# An antibody Fv at a helix, strand and loop of a ParA family protein

A tyrosine on a helix marks this site on the target, a ParA family protein from Bacteroidota. It offers a ring for packing and a hydroxyl for hydrogen bonding. Beside it lie a glutamate and a strand that runs into a loop rich in proline and other nonpolar residues.

Target sequence: MKTIIAIKNSGNKGKTEIARKLANLLVEVHSDFKPIYPIPFNILKETDFSIVLKIDEKIVGIESQGDPGTNLKTRLETLILEYNCDLIICTCRSRGETVRSISAIANLHKFQTIWDSTYESKICHEEINKLKAEHLYDLMKKLKLT

Starting antibody Fv: VH: QVQLQESGPGLVKPSETLSLTCTVSGGSISSSNNLWGWIRQPPGKGLEWIGSINSSGFTRYNPSLKSRVTISVDTSKNQFSLKMNSMTAADTAVYYCARYNLTVDESRGNTQTIKEAYWGQGTLVTVSS VL: QSALTQPPSVSGAPGQRVAISCTGSSANIGAGNYVHWYQQLPRTAPKLLIYGSSNRPSGVPDRFSGSQSGTSASLVITGLQPEDEADYFCQSGSFFGPPSVFGTGTKVTVL

The two are predicted to dock like this:
Amino acid sequence: MKTIIAIKNSGNKGKTEIARKLANLLVEVHSDFKPIYPIPFNILKETDFSIVLKIDEKIVGIESQGDPGTNLKTRLETLILEYNCDLIICTCRSRGETVRSISAIANLHKFQTIWDSTYESKICHEEINKLKAEHLYDLMKKLKLT
Amino acid sequence: QVQLQESGPGLVKPSETLSLTCTVSGGSISSSNNLWGWIRQPPGKGLEWIGSINSSGFTRYNPSLKSRVTISVDTSKNQFSLKMNSMTAADTAVYYCARYNLTVDESRGNTQTIKEAYWGQGTLVTVSS
Amino acid sequence: QSALTQPPSVSGAPGQRVAISCTGSSANIGAGNYVHWYQQLPRTAPKLLIYGSSNRPSGVPDRFSGSQSGTSASLVITGLQPEDEADYFCQSGSFFGPPSVFGTGTKVTVL
């Protein structure tokens, strides 16, 4: 089943950092992955990033920029149509344009959507975000999305 | 400075397979910051993108041509190639190979786009009985 | 995907301003895809003139400028010179890779 996992929350809630930790976990665990994008392959630090990689027979895209006004709909359609992603992890805001863009894209291209969020805590943000990324990876593995 | 040169037959019979090679000099085809592409131009007409291949071997093709096109890389010869099956008279064109350098666009989510494009001189391929 | 529409020709005297339109659709330019421009001199390969809708590669004079709005893009040449007589092509490109949809081409004639 082709799937979009959307990490939904308001701005500055750690969504991009969770996506980064998940990306780093994927390349660490699947050391024989095939890098596809960017060129050269790089998971940017301290800023939003986009990657596409192949794990076994699945093409996985991670798109961390989920703010309004950033052409999210077009970027997701590129991952689907030009890169043939089987699994996309992206971020979005709690409501509005970005949520509607993801819903529209999933419906049009017959992707199921898993709506997720961040763990919110006033302390231990690094540890909480790492744990969230590990839980997302376990979800992906148990649902055989990779 | 990187240079590109197309080579291959100038004449192909209908229904046969076209094979073209692009030889890269002045730089390595294994460089991870480039995309390698094929474009064609029928005489007196516009440009049509055929496809591309990146340093990881991932290919992208024009949907209208995808069923009969293969692009590949031979790093030992510093070359990349185009194979196009089932040629017809409509495929008569000048075929160009190209090298694209990429840059990051912060305004669009730090995605990459081309910044530079270097084209070969082109080679005419005629499809005729 | 249909070709992007350009006027077949434009002309101007030396020193004048010419503009070339590139009209696409909601599926390409209107979706926010990049627009690139190429100059093709007679019997030569195209040369990248504008990338990422409005940026000039090194060595391209600042009299060439590009812009994008809605479903259209524009290339403007100011201070037109005899060597600018060429064919000009726009191209819509994706966020993650090489451009794919070319325009129909415009011949610029310097009078």

Every structure and effect described here is computed rather than measured. Binder residues are labelled HC (heavy chain) or LC (light chain), and numbering is sequential along each chain rather than by an antibody scheme.

At the start, CDR-H2 spans target Ile36 on the strand and Glu82 and Tyr83 on the helix. CDR-H3 follows the target from Tyr37 to Leu44, and CDR-L3 lies against the helix. This design is the first running best.

## The loop at target Leu44 and the helix at Glu82

In trial 1, binding with HC asparagine 110 to leucine is predicted to worsen sharply. HC Asn110, in CDR-H3, rests against target Leu44, which might seem to invite a nonpolar partner. Yet the variant has no reliable placement on the target. Leucine is similar in size, so the lost polar amide may be what matters.

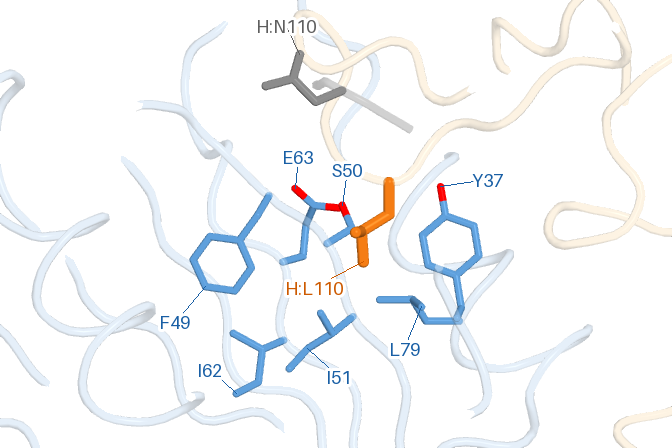
HC asparagine 110 to leucine is overlaid on the earlier pose near target Tyr37, Phe49 and Ser50, with the old side chain gray, the new one orange and target residues blue. These views use one predicted model apiece and draw its polar contacts as dashes; a bond that most other predictions lack is treated as absent in the text.

In trial 2, swapping HC phenylalanine 58 to leucine and HC arginine 60 to leucine is expected to leave a weaker binder. In CDR-H2, HC Phe58 lies against target Ile36 and Tyr83, while HC Arg60 forms a salt bridge with target Glu82. The edits remove a ring and a charge together, and the resulting pose is uncertain, so neither can be blamed alone.

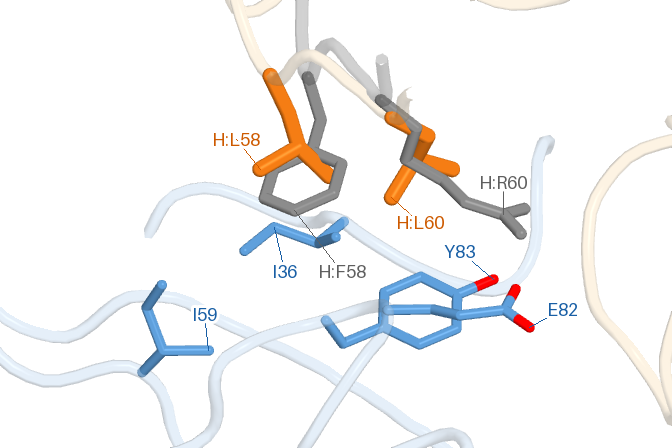
HC phenylalanine 58 to leucine and HC arginine 60 to leucine appear with target Ile36, Ile59, Glu82 and Tyr83.

The HC asparagine 110 to aspartate variant of trial 3, set against the running best, is a far weaker binder in prediction. Whether the contact with target Leu44 survives is unclear, as no dependable pose emerges. Aspartate keeps asparagine's shape but adds a charge and, like leucine, lacks a side-chain hydrogen-bond donor. Together, the two edits suggest a preference for a neutral amide.

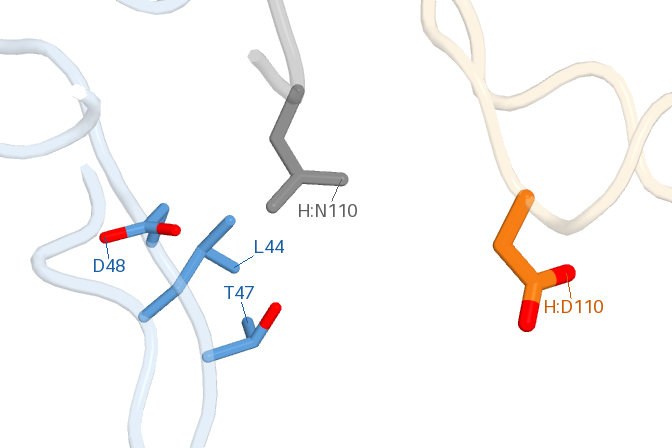
HC asparagine 110 to aspartate is overlaid on the earlier pose beside target Leu44, Thr47 and Asp48.

In trial 4, computed binding with HC arginine 60 to tryptophan improves greatly. The salt bridge disappears, but the indole still touches target Glu82 and also reaches Ile36 and Tyr83. Covering this largely nonpolar patch appears to be worth more than pairing charges. Elsewhere, HC Asn33 meets target Pro40 and HC Asn110 meets target Tyr37, while HC Asn54 leaves target Ile39. The edit is carried forward in the running best.

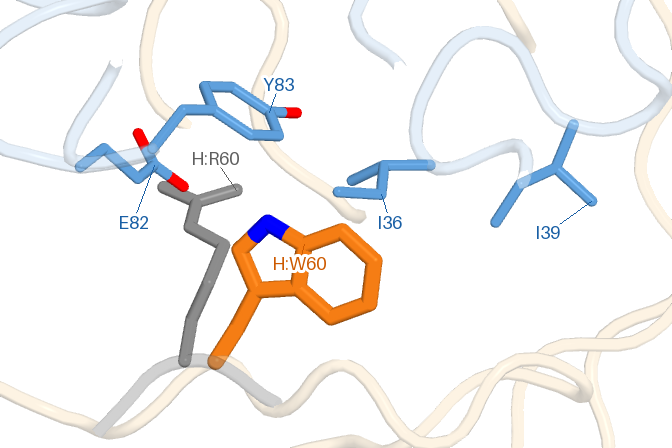
HC arginine 60 to tryptophan is shown among target Ile36, Ile39, Glu82 and Tyr83.

## Target Pro40 and the patch around Ile36 and Ile39

In trial 5, swapping HC asparagine 33 to leucine is predicted to weaken binding. Both side chains at this CDR-H1 position sit against target Pro40. The more hydrophobic leucine finds no new partner, and the contacts do not explain the decline.

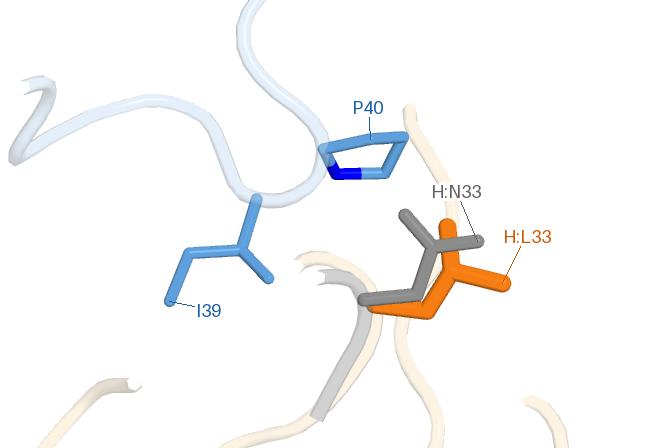
HC asparagine 33 to leucine is shown next to target Ile39 and Pro40.

Trial 6's HC phenylalanine 58 to arginine variant is modelled as a much weaker binder than the running best. The ring that bridges target Ile36 and Tyr83 gives way to a flexible, charged side chain, and the complex can no longer be placed with confidence. Arginine probably suits this nonpolar surface poorly, even with target Glu82 nearby.

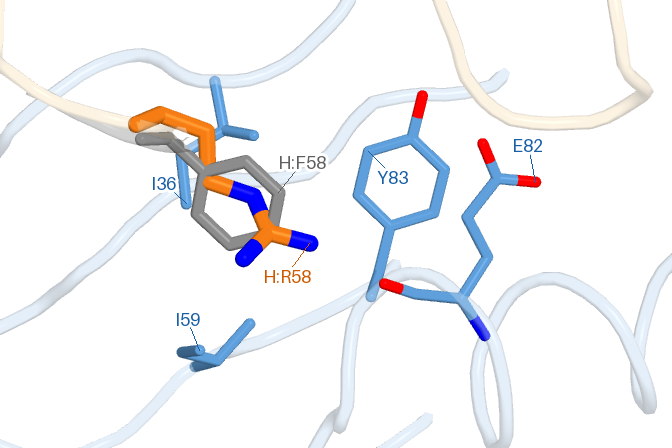
HC phenylalanine 58 to arginine is overlaid on the earlier pose with target Ile36, Ile59, Glu82 and Tyr83.

In trial 7, predicted binding with HC phenylalanine 58 to arginine and HC tryptophan 60 to alanine worsens greatly. Both rings covering target Ile36 and Tyr83 are gone, and no trustworthy pose remains. The arginine edit is already very costly alone, so this trial cannot show what the alanine contributes.

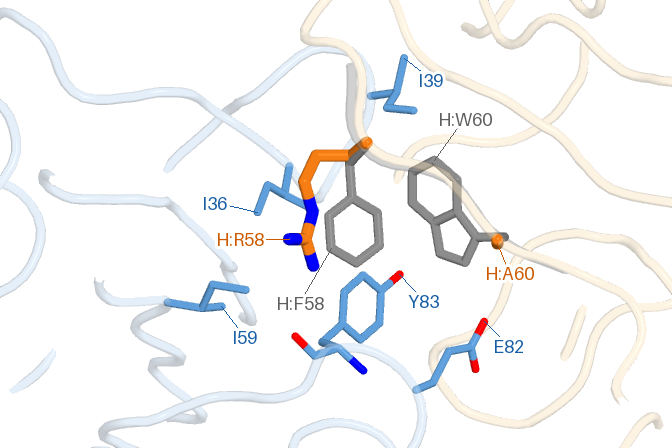
HC phenylalanine 58 to arginine and HC tryptophan 60 to alanine are overlaid on the earlier pose near target Ile36, Ile39, Glu82 and Tyr83.

In trial 8, swapping HC leucine 102 to phenylalanine and LC glycine 97 to phenylalanine is expected to leave a far weaker binder. HC Leu102, in CDR-H3, rests on target Ile39, which its replacement only grazes. In CDR-L3, LC Gly97 hardly reaches target Glu82 and Tyr83, whereas LC Phe97 presses against Glu82. Meanwhile HC Trp60 loses target Glu82, HC Val104 loses target Pro38 and HC Glu106 loses target Leu44. Added bulk may displace these residues, though the effects of the two edits cannot be separated.

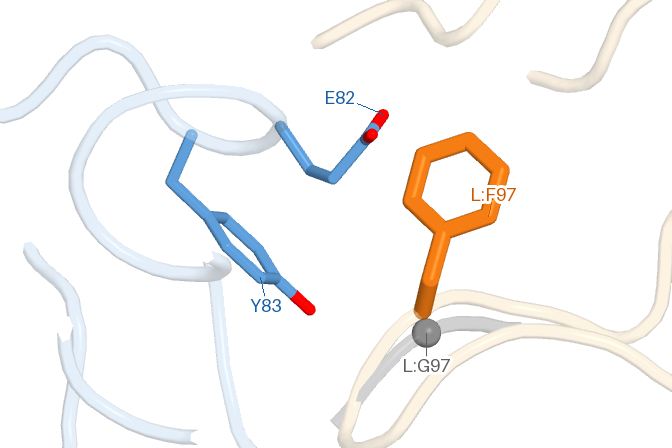
LC glycine 97 to phenylalanine is shown beside target Glu82 and Tyr83.

The HC phenylalanine 58 to isoleucine variant of trial 9 is computed to bind far more weakly than the running best. Its pose is too uncertain to show what replaces the contacts with target Ile36 and Tyr83. Isoleucine is nonpolar but shorter and branched, so hydrophobicity alone seems insufficient here. The ring's reach and flat face probably matter.

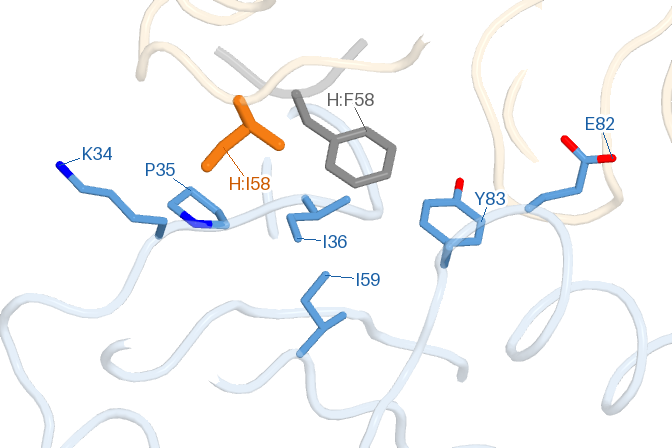
HC phenylalanine 58 to isoleucine appears with target Lys34, Pro35, Ile36, Ile59, Glu82 and Tyr83.

## Between target Tyr37 and the helix, and along the strand

In trial 10, binding with LC phenylalanine 96 to leucine is predicted to improve. LC Phe96, in CDR-L3, touches target Tyr37, Ser50, Arg75, Thr78 and Leu79, and its backbone hydrogen-bonds to target Tyr83. Leucine gives up Ser50 and Leu79 but keeps the rest. HC Trp60 now reaches target Ile39 and LC Phe95 settles against target Asn71 and Thr74, although LC Ser94 loses its hydrogen bond to target Glu82. A smaller side chain may let its neighbours seat better. The edit joins the running best.

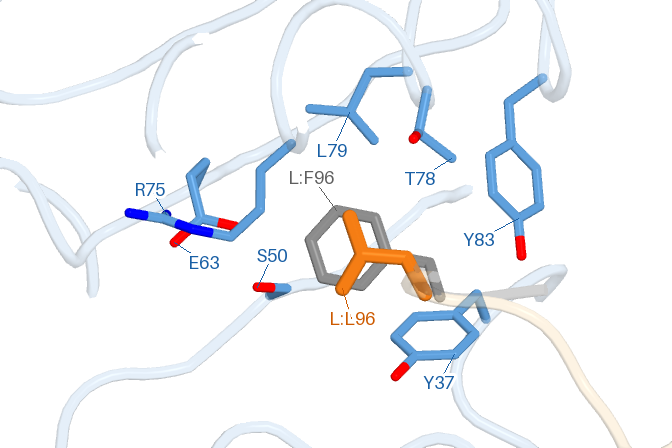
LC phenylalanine 96 to leucine is shown among target Tyr37, Ser50, Arg75, Thr78, Leu79 and Tyr83.

In trial 11, swapping HC serine 56 to proline and HC leucine 102 to tyrosine is expected to weaken binding greatly. HC Ser56, in CDR-H2, touches target Lys34 and hydrogen-bonds to the backbone of target Pro35. Proline removes the hydroxyl and constrains the loop, while tyrosine puts a large ring where HC Leu102 meets target Ile39. Either could be responsible, and the variant yields no reliable pose.

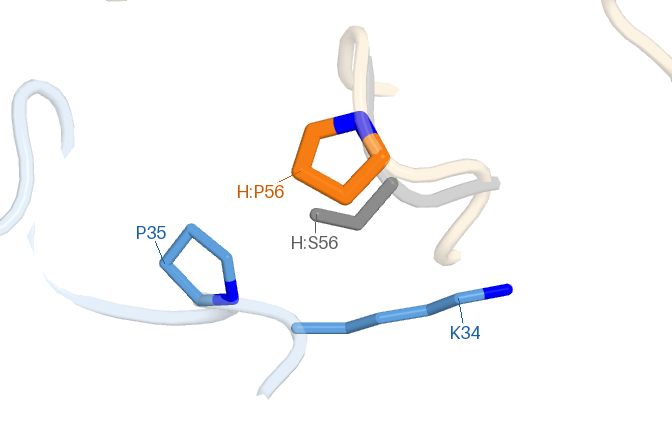
HC serine 56 to proline is shown beside target Lys34 and Pro35.

Trial 12's HC leucine 102 to isoleucine variant, set against the running best, is predicted to be a far weaker binder. Moving the branch closer to the backbone nearly abolishes contact with target Ile39. HC Asn54 also loses its hydrogen bond to the backbone of target Pro35, HC Trp60 leaves target Ile36, and HC Val104 leaves target Pro40. As with the aromatic replacements, the likely difficulty is shape.

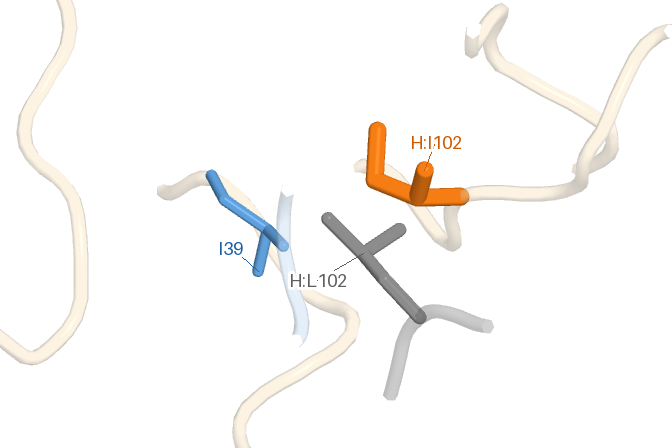
HC leucine 102 to isoleucine is shown with target Ile39.

In trial 13, modelled binding with HC phenylalanine 58 to isoleucine, now alongside LC Leu96, again worsens sharply. Without the ring against target Ile36 and Tyr83, the pose is once more uncertain. The LC edit apparently does not relax this preference.

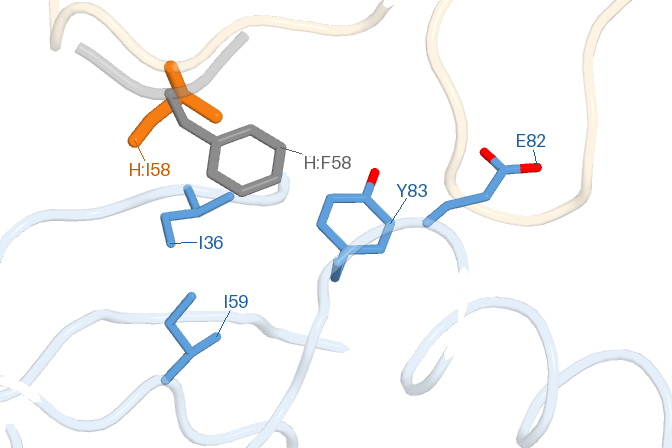
HC phenylalanine 58 to isoleucine is shown near target Ile36, Ile59, Glu82 and Tyr83.

In trial 14, swapping HC serine 56 to tyrosine and LC leucine 96 to methionine is expected to leave a stronger binder. HC Tyr56 keeps contact with target Lys34 and trades the hydrogen bond to target Pro35 for packing, a common pairing of aromatic rings with proline. LC Met96 retains target Tyr37 and Thr78 and the backbone hydrogen bond to Tyr83, but releases Arg75. HC Asn110 gains a hydrogen bond to target Asn42 and loses one to the backbone of target Ser50, while LC Phe95 leaves target Asn71. Neither edit can be credited alone, and both enter the running best.

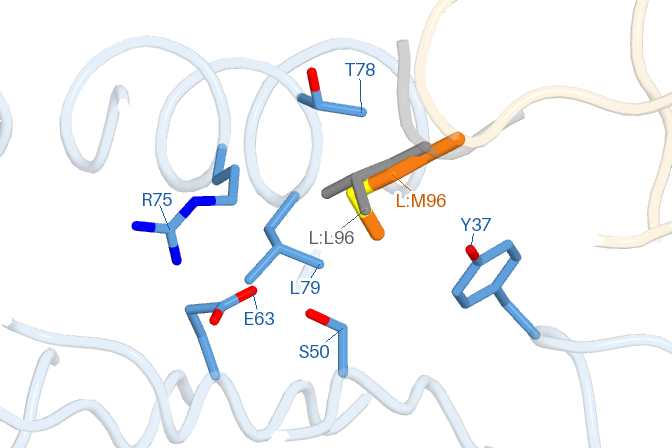
LC leucine 96 to methionine appears among target Tyr37, Ser50, Glu63, Arg75, Thr78 and Leu79.

## The interface as a whole

The best design overall carries HC Tyr56, HC Trp60 and LC Met96. It is predicted to bind far better than the start, with a confidently modelled interface.

Final sequence: VH: QVQLQESGPGLVKPSETLSLTCTVSGGSISSSNNLWGWIRQPPGKGLEWIGSINSYGFTWYNPSLKSRVTISVDTSKNQFSLKMNSMTAADTAVYYCARYNLTVDESRGNTQTIKEAYWGQGTLVTVSS VL: QSALTQPPSVSGAPGQRVAISCTGSSANIGAGNYVHWYQQLPRTAPKLLIYGSSNRPSGVPDRFSGSQSGTSASLVITGLQPEDEADYFCQSGSFMGPPSVFGTGTKVTVL

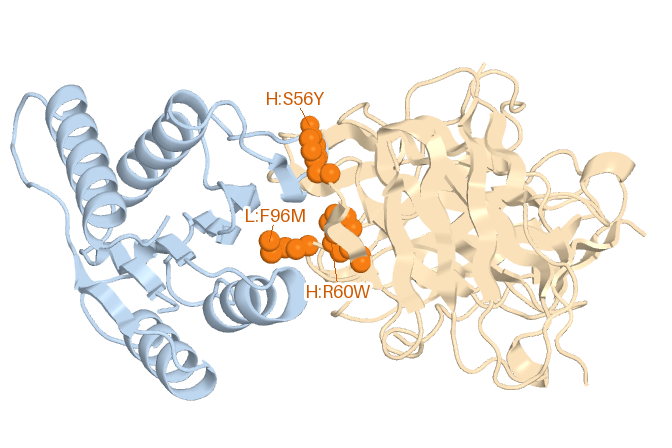
The final complex shows the target in pale blue, the binder in pale orange and the side chains that differ from the start as orange spheres.

The predictions favor aromatic cover over target Ile36 and Tyr83, supplied by HC Phe58 and HC Trp60. Along the target loop, they favor leucine at HC 102 against Ile39 and a neutral amide at HC 110 beside Asn42 and Leu44. Between target Tyr37 and the helix, they favor a medium-sized nonpolar side chain at LC 96: leucine, or methionine when paired with HC Tyr56. HC Gln112 and LC Phe95 also contact the target in both the starting and final designs, but no edit tests them.

The edits to avoid, on these predictions, are those that remove the ring at HC 58, reshape HC Leu102, replace the amide at HC 110 or put leucine at HC 33. Proline at HC 56 and phenylalanine at LC 97 are suspect too, though each appears only alongside another edit.